The starting design was a three-helix minibinder of 86 residues, set against a lyase from Alphaproteobacteria.

Target: MEEFYEPSSEFLCKVVRGEIPLSGSEFAQQNLQLLIAHMSDSDTSNRDWATLLLAGQDIDTAEVREALLAATRDEDACVRAEALLGLAERDPILALPLVESELERHEVGYGTFQAAHAIASPTLLNGLRRWCGRGGAPWIDDEINDAIAA

Starting binder: PSEEEVEERVEEYREIFRQIVRIAVQRQYVRDKIKGKKLDKTFEEIYEERLEESLDYIDKYIDHYKENPDDEDKIKDYLKQLKTHR

A model of the two together, with the target as the first chain:
Amino acid sequence: MEEFYEPSSEFLCKVVRGEIPLSGSEFAQQNLQLLIAHMSDSDTSNRDWATLLLAGQDIDTAEVREALLAATRDEDACVRAEALLGLAERDPILALPLVESELERHEVGYGTFQAAHAIASPTLLNGLRRWCGRGGAPWIDDEINDAIAA
Amino acid sequence: PSEEEVEERVEEYREIFRQIVRIAVQRQYVRDKIKGKKLDKTFEEIYEERLEESLDYIDKYIDHYKENPDDEDKIKDYLKQLKTHR
């Protein structure tokens, strides 16, 4: 039985497994740049995974922020959500208007609710209340409620 | 559609639901590992817990489909939205 959903890129699979350094050397810097390049891939699964992997890193450079900002304009709601979460963790002031606009969309990813929770701004309450009870799963509804309470 | 055909369709929808939950658990598992969180449960344990917690959510849409077999819009819309939320 297959245990994990994997991206189509072999490089991204290795990053998911923790086999690829992303900081601390020239080799790691090259890998980071290759990860960012996957955020422009034609395959949505590769963009989605690349954004998730980059957003989660404890790396906050102008290059990383620019890549995450570009991903907030992706056509795919999951890519946008991972980018918003990554930005919210780095700079909540920058992320706030982007998350506010995202909550008004027809389709949002779970990461958008996580981003709203991290920002914890009353400005987001009306947008979050649109989604209250509509997460479709208990952990998603819990995140929406936690964001409201924050 | 016959009762047997409806039950076959129900199982197809349940499998789609399980796959979406698995993907959602996998994504959060990877986020947690990147952050260095100490995970005291295996992926499979987390998935089974999330799946069990979620049954009430899918079951009401399954029940609606069984009562209205010509109307698949509600369960399809639910699964599409859940897949988007993942």
């Amino acid at each position: 039985m297959e245990e994990f959903y994997e991206p189509s890129s072999e490089f991204l699979c290795k990053v998911v497994r923790g086999e690829i350094p992303l900081s601390g050397s020239e080799f790691a810097q090259q890998n980071l740049q290759l990860l960012i390049a996957h955020m422009s891939d034609s395959d949505t699964s590769n963009r989605d995974w690349a954004t998730l992997l980059l957003a989660g890193q404890d790396i906050d450079t102008a290059e990383v922020r620019e890549a995450l900002l570009a991903a907030t304009r992706d056509e795919d709601a999951c890519v946008r959500a991972e980018a918003l979460l990554g930005l919210a963790e780095r700079d909540p002031i920058l992320a706030l208007p982007l998350v506010e606009s995202e909550l008004e969309r027809h389709e949002v990813g779970y990461g958008t609710f996580q981003a709203a929770h991290a920002i914890a701004s009353p400005t987001l309450l009306n947008g979050l209340r649109r989604w209250c009870g509509r997460g479709g799963a208990p952990w998603i509804d819990d995140e929406i409620n936690d964001a409201i309470a924050a | 559609p016959s009762e047997e055909e409806v039950e076959e369709r129900v199982e197809e929808y349940r499998e789609i639901f399980r796959q979406i939950v698995r993907i959602a658990v996998q994504r959060q598992y990877v986020r947690d590992k990147i952050k260095g969180k100490k995970l005291d449960k295996t992926f499979e344990e987390i998935y089974e817990e999330r799946l069990e917690e979620s049954l009430d959510y899918i079951d009401k849409y399954i029940d609606h489909y069984k009562e209205n077999p010509d109307d698949e819009d509600k369960i399809k819309d639910y699964l599409k939205q859940l897949k988007t939320h993942r």

The binder's first helix lay across the target's Tyr5, Trp49 and Leu52 and formed salt bridges with its Asp48, Glu82 and Glu89. The second and third helices met the target loop around Gly136. All structures and binding effects here are computed predictions, not laboratory measurements.

## Trial 1: S54A and H85Q

The binder's Ser54 grazed target Pro138 and Trp139, while its His85 touched target Phe113, Trp131 and neighbouring backbone. The pair came out ahead in the prediction and became the incumbent. Ala54 packed on Trp139, and Gln85 gave up the aromatic contacts but hydrogen-bonded to the backbone of target Arg134 and Gly136. Either could have helped.

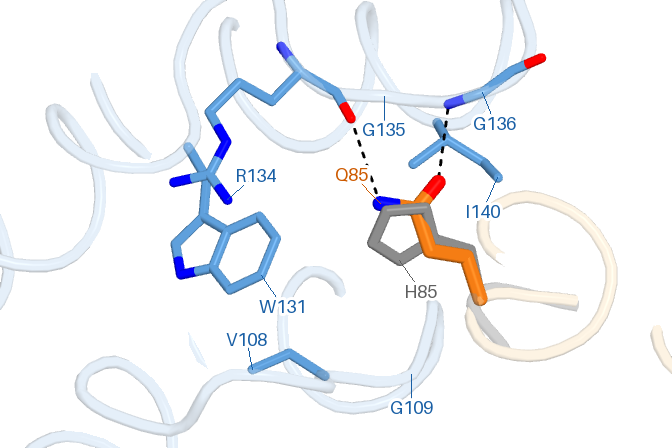
H85Q near target Arg134 and Gly136, with the old side chain gray, the new one orange and target residues blue. The close-ups each come from a single predicted structure, whose polar contacts are dashed; the description keeps to bonds found in a majority of the models.

## Trial 2: R31K and Q85H

Binder Arg31 touched target Leu52 and paired with Glu82, and binder Gln85 held the loop backbone. The prediction was essentially level, so the incumbent stayed. Lys31 kept both contacts and added a hydrogen bond to target Gln114, while His85 recovered the aromatic packing. Their effects may have been small or offsetting.

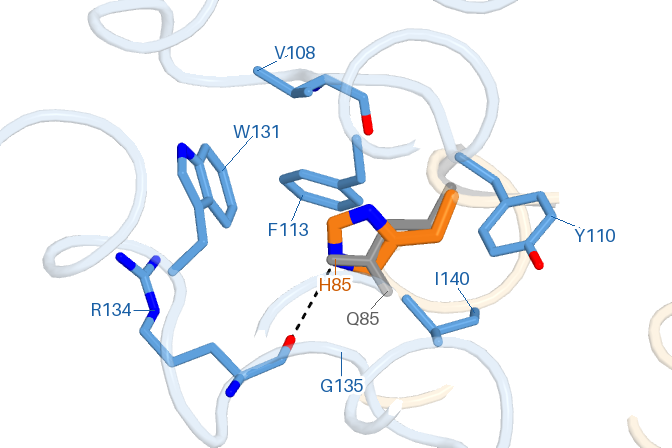
Q85H beside target Phe113, Trp131 and Arg134.

## Trial 3: A54F, L82D and R86Q

Binder Ala54 rested on target Trp139 and Leu82 on Gly136, while Arg86 formed a salt bridge with target Asp48. This variant was predicted to bind far worse and was dropped. Phe54 reached more of the loop, but Asp82 lost steady contact and Gln86 lost the bridge. Adding negative charge and removing positive charge probably suited this acidic target poorly.

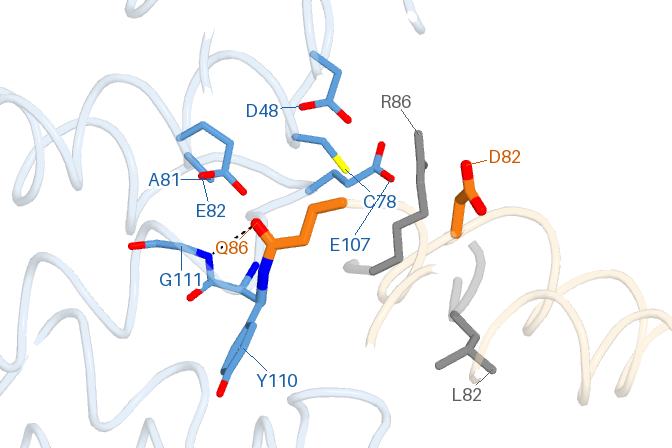
R86Q and L82D, with the old binder overlaid on the new pose and target Asp48 and Cys78 shown.

## Trial 4: Q26S and R27K

Binder Gln26 packed on target Phe4 and Tyr5 and bonded to the Tyr5 backbone, while Arg27 bridged target Asp48 and Glu82. The result was superior by the score, and both replacements were kept. Ser26 retained those contacts and added target Trp49, and Lys27 preserved both bridges. Smaller side chains with similar chemistry may have fitted more comfortably.

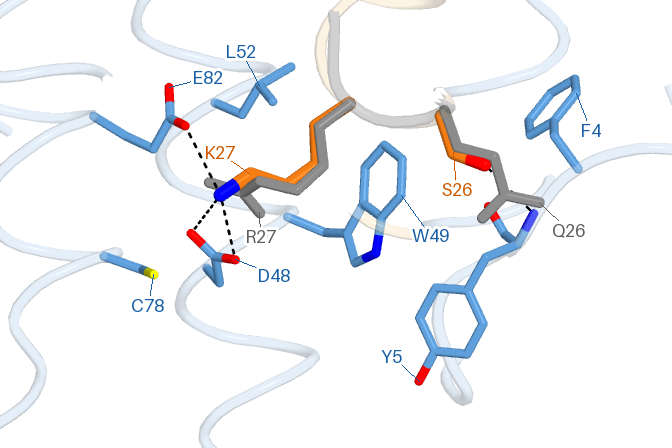
R27K and Q26S among target Tyr5, Asp48, Trp49 and Glu82.

## Trial 5: F43L and Y57G

Binder Phe43 packed on target Glu3 and Phe4. Binder Tyr57 covered target Gly136 to Pro138 and hydrogen-bonded to Asp141. The variant fell behind the incumbent in the prediction. Neither new residue made steady contact, so losing the reach of the two rings was the likely cost.

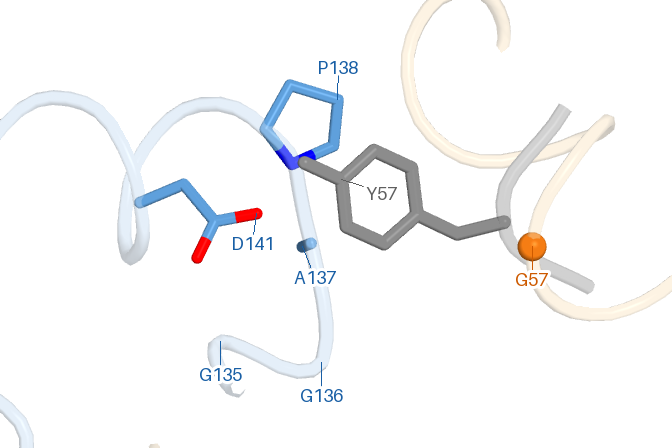
Y57G beside target Gly136, Pro138 and Asp141.

## Trial 6: K27L and Y57W

These replacements removed the binder's lysine bridging target Asp48 and Glu82 and its tyrosine bonded to Asp141. They gave a poorer predicted binder, which was set aside. Leu27 packed on target Tyr5, Trp49 and Leu52, and Trp57 covered the loop and bonded to the Gly135 backbone. These contacts apparently could not make up for those lost with the three acidic residues.

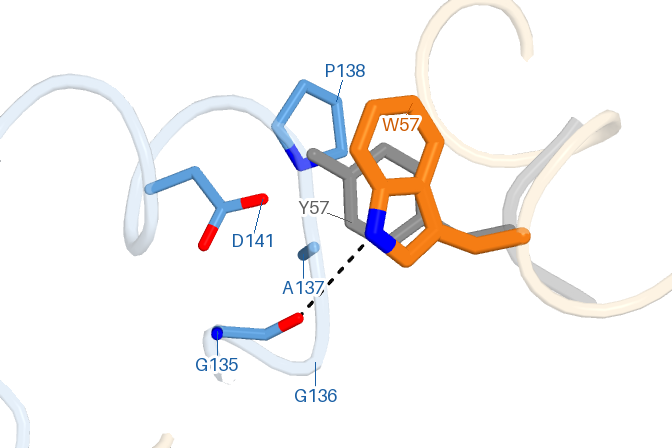
Y57W against target Gly135 through Pro138, with Asp141 nearby.

## Trial 7: Y57L and R86T

Binder Tyr57 lay on the target loop, and Arg86 by now packed only on target Cys78. Predicted binding was worse, leaving the incumbent in place. Both new residues merely brushed the target. Leucine lacks tyrosine's flat ring and hydroxyl, which may explain part of the decline.

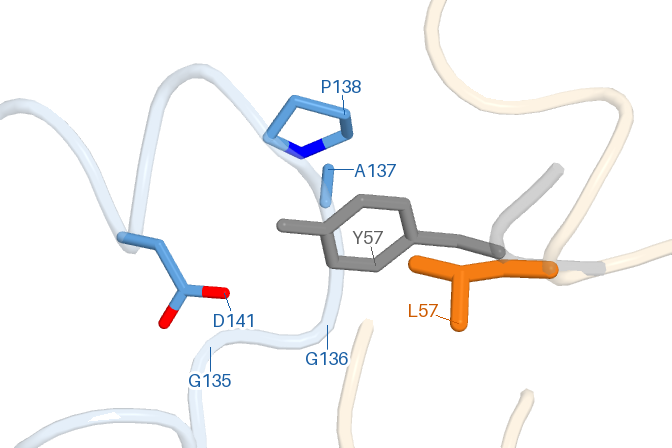
Y57L near target Ala137, Pro138 and Asp141.

## Trial 8: V30A and R31K

Binder Val30 touched target Phe4 and Trp49, and Arg31 met target Glu82 and Leu85. Together the replacements were predicted to bind better and were adopted. Ala30 touched only Trp49, while Lys31 kept arginine's partners and added target Leu52 and a hydrogen bond to Gln114. Lysine had brought no net gain in trial 2, so the accompanying replacement probably mattered.

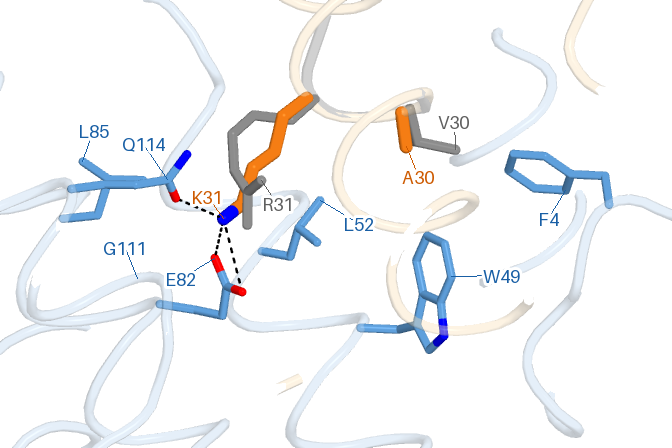
R31K and V30A near target Trp49, Leu52, Glu82 and Gln114.

## Trial 9: Y47K, D56E and Q81N

Binder Tyr47 packed on target Glu2, Asp56 had no steady partner, and Gln81 bonded to the backbone of target Arg134. The score hardly moved, and none was adopted. Lys47 only skimmed Glu2, Glu56 stayed out of contact, and Asn81 kept the bond, suggesting that either amide could serve there.

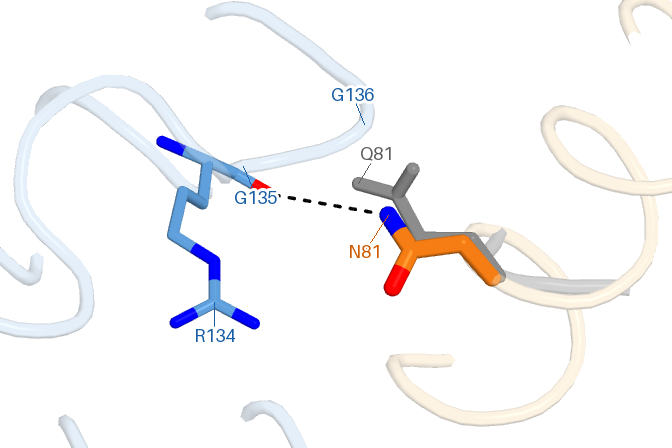
Q81N beside target Arg134, Gly135 and Gly136.

## Trial 10: A30T and Y47K

Binder Ala30 sat on target Trp49, and Tyr47 on Glu2. The variant tied with the incumbent in the prediction and was not retained. Thr30 added target Leu52, while Lys47 had no steady contact, hinting that the Glu2 contact was dispensable.

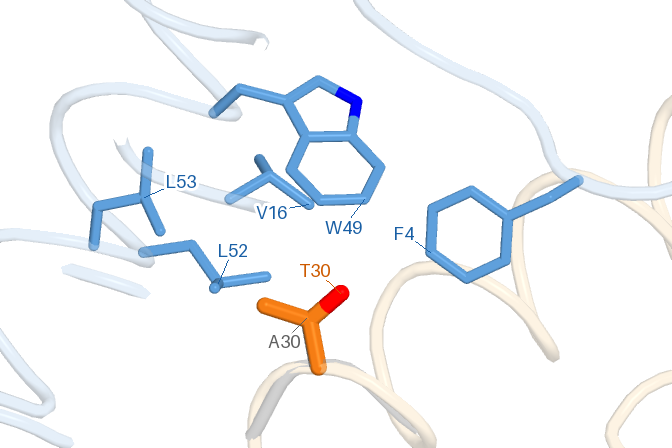
A30T next to target Trp49 and Leu52.

## Trial 11: V21L and Y47H

Binder Val21 packed on target Trp139, with Tyr47 still on Glu2. Predicted binding was about the same, and the incumbent remained. Leu21 and His47 each kept the same partner, so both positions seemed to tolerate similar side chains.

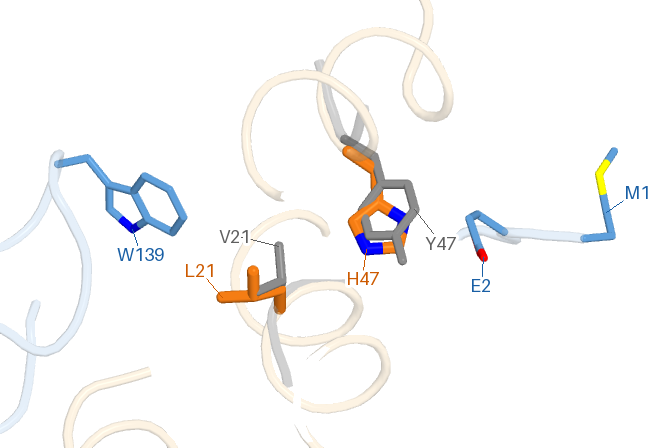
Y47H and V21L with target Glu2 and Trp139.

## Trial 12: S26N and K35D

Binder Ser26 nestled among target Phe4, Tyr5 and Trp49, while Lys35 paired with target Glu89 and bonded to the Gly56 backbone. This design was inferior by the score and was discarded. Asn26 kept the Tyr5 backbone bond but packed only on Trp49, and Asp35 lost both of lysine's interactions. Placing an acid near Glu89 plausibly hurt, despite new salt bridges from binder Arg86.

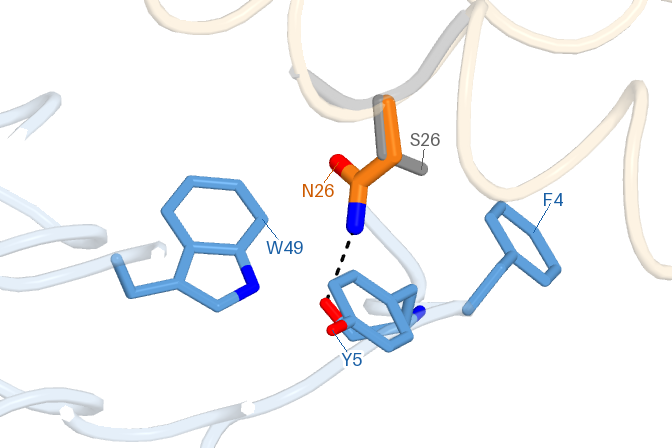
S26N among target Phe4, Tyr5 and Trp49.

## Trial 13: R22W and Y57I

Binder Arg22 touched target Tyr5 and bonded to the Glu3 backbone, while Tyr57 spanned the loop to Asp141. The incumbent held, as the pair came out behind in the prediction. Trp22 packed on target Phe4 and Tyr5, but Ile57 scarcely reached the loop, probably repeating leucine's shortcoming.

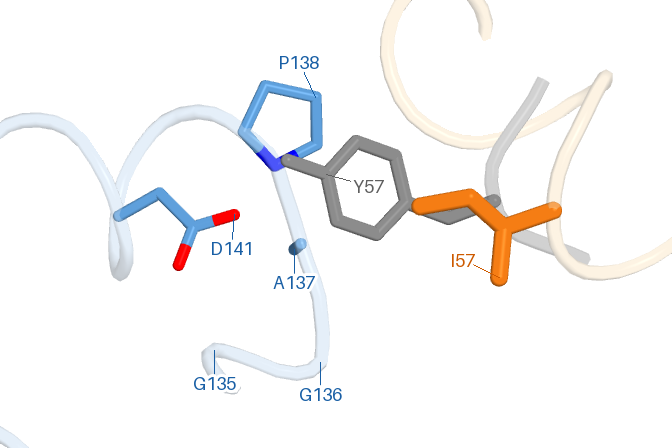
Y57I near target Gly136, Pro138 and Asp141.

## Trial 14: Y57T and Q81E

Both old binder residues made hydrogen bonds, Tyr57 to target Asp141 and Gln81 to the Arg134 backbone. A poorer predicted binder resulted and was not kept. Both bonds vanished. Threonine's hydroxyl likely sat too close to its own helix, and glutamate lacks glutamine's side-chain hydrogen-bond donor.

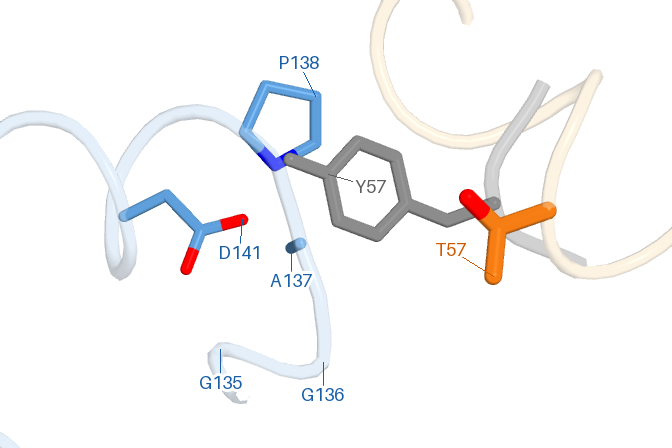
Y57T opposite target Gly136 and Asp141.

## Trial 15: R22V, R50K and Q81N

Binder Arg22 contacted target Glu3 and Tyr5, Arg50 lay on Trp139, and Gln81 bonded to the Arg134 backbone. The trio came out ahead in the prediction and became the incumbent. Val22 packed on target Glu2 instead, while Lys50 and Asn81 kept their predecessors' partners. The contacts do not explain the gain.

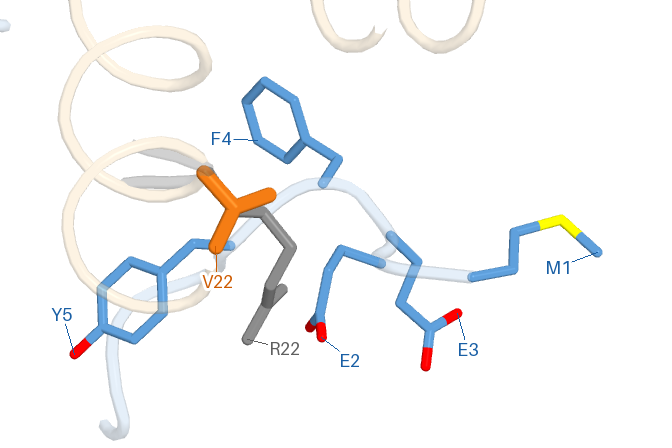
R22V beside target Glu2, Glu3 and Tyr5.

## Trial 16: I23V, K27I and Y57D

Binder Ile23 touched target Tyr5, Lys27 bridged Asp48 and Glu82, and Tyr57 bonded to Asp141. The variant fell far behind in the prediction and was rejected. Val23 kept its contact, but Ile27 lost both bridges and Asp57 hardly met the loop. Repulsion between Asp57 and target Asp141 may have compounded those losses.

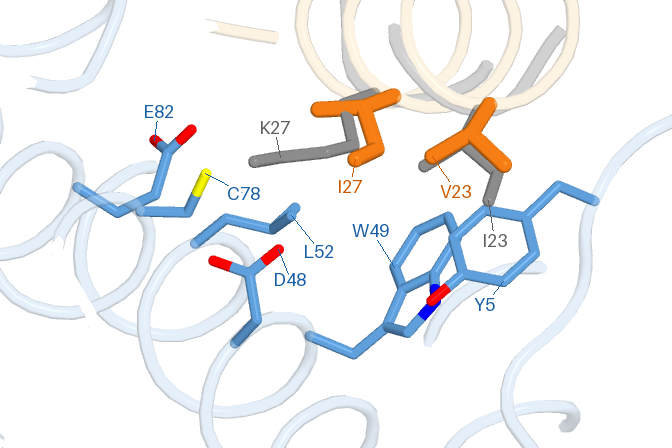
K27I and I23V near target Tyr5, Asp48 and Glu82.

## Trial 17: F43L and E53L

Binder Phe43 packed on target Glu3 and Phe4, while Glu53 lightly touched Pro138 and Trp139. Predicted binding was far worse, so neither replacement survived. Leu43 retained only Phe4, Leu53 grazed Pro138, and binder Ser26 and Tyr29 lost their packing on Phe4. The phenylalanine may have organized that corner, though the contacts hardly account for so large a drop.

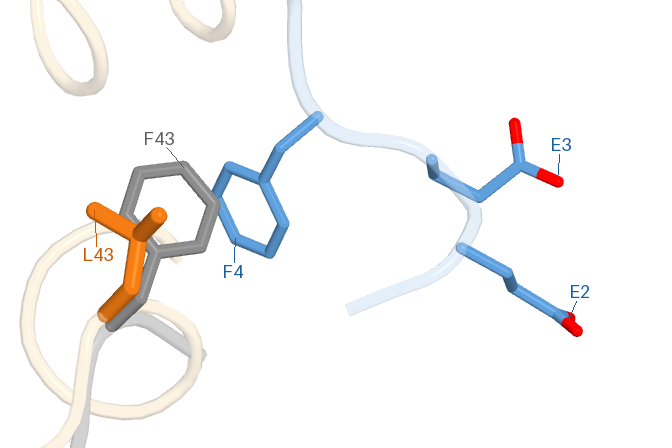
F43L beside target Glu2, Glu3 and Phe4.

## What the predictions favor

The best design was the one from trial 15, carrying R22V, Q26S, R27K, V30A, R31K, R50K, S54A, Q81N and H85Q. It was predicted to bind far better than the start, with a confidently modelled interface.

Final binder: PSEEEVEERVEEYREIFRQIVVIAVSKQYAKDKIKGKKLDKTFEEIYEEKLEEALDYIDKYIDHYKENPDDEDKIKDYLKNLKTQR

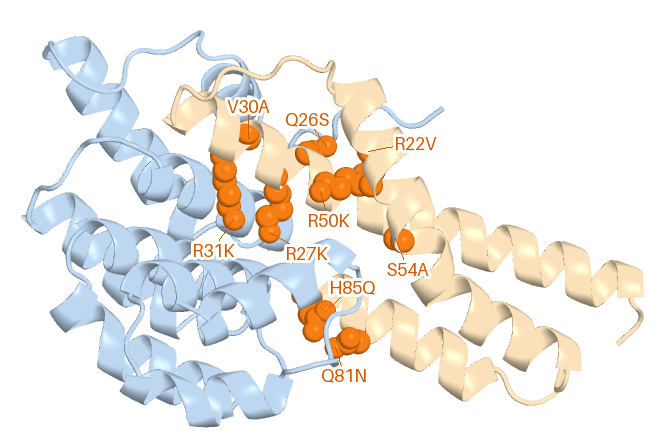
The final complex, with the target pale blue, the binder pale orange and side chains that differ from the start as orange spheres.

Replacements always came in groups, so individual preferences are inferences. The predictions favor positive charge along the binder's first helix: Lys27 for target Asp48 and Glu82, Lys31 for Glu82, and Lys35 for Glu89. Small residues at binder positions 26 and 30 suit target Trp49, and Val21, Lys50 and Ala54 provide packing on target Trp139.

They also favor binder Tyr57, with its ring on the target loop and its hydroxyl at Asp141, and Phe43 against target Phe4. Every variant replacing either was predicted to bind worse. The loop's backbone suits hydrogen-bonding side chains such as binder Asn81 and Gln85, while position 47 appears forgiving. The changes to avoid are losing those two aromatic rings, trading Lys27 for a hydrophobic residue, and placing acids at binder positions 35, 57, 81 or 82.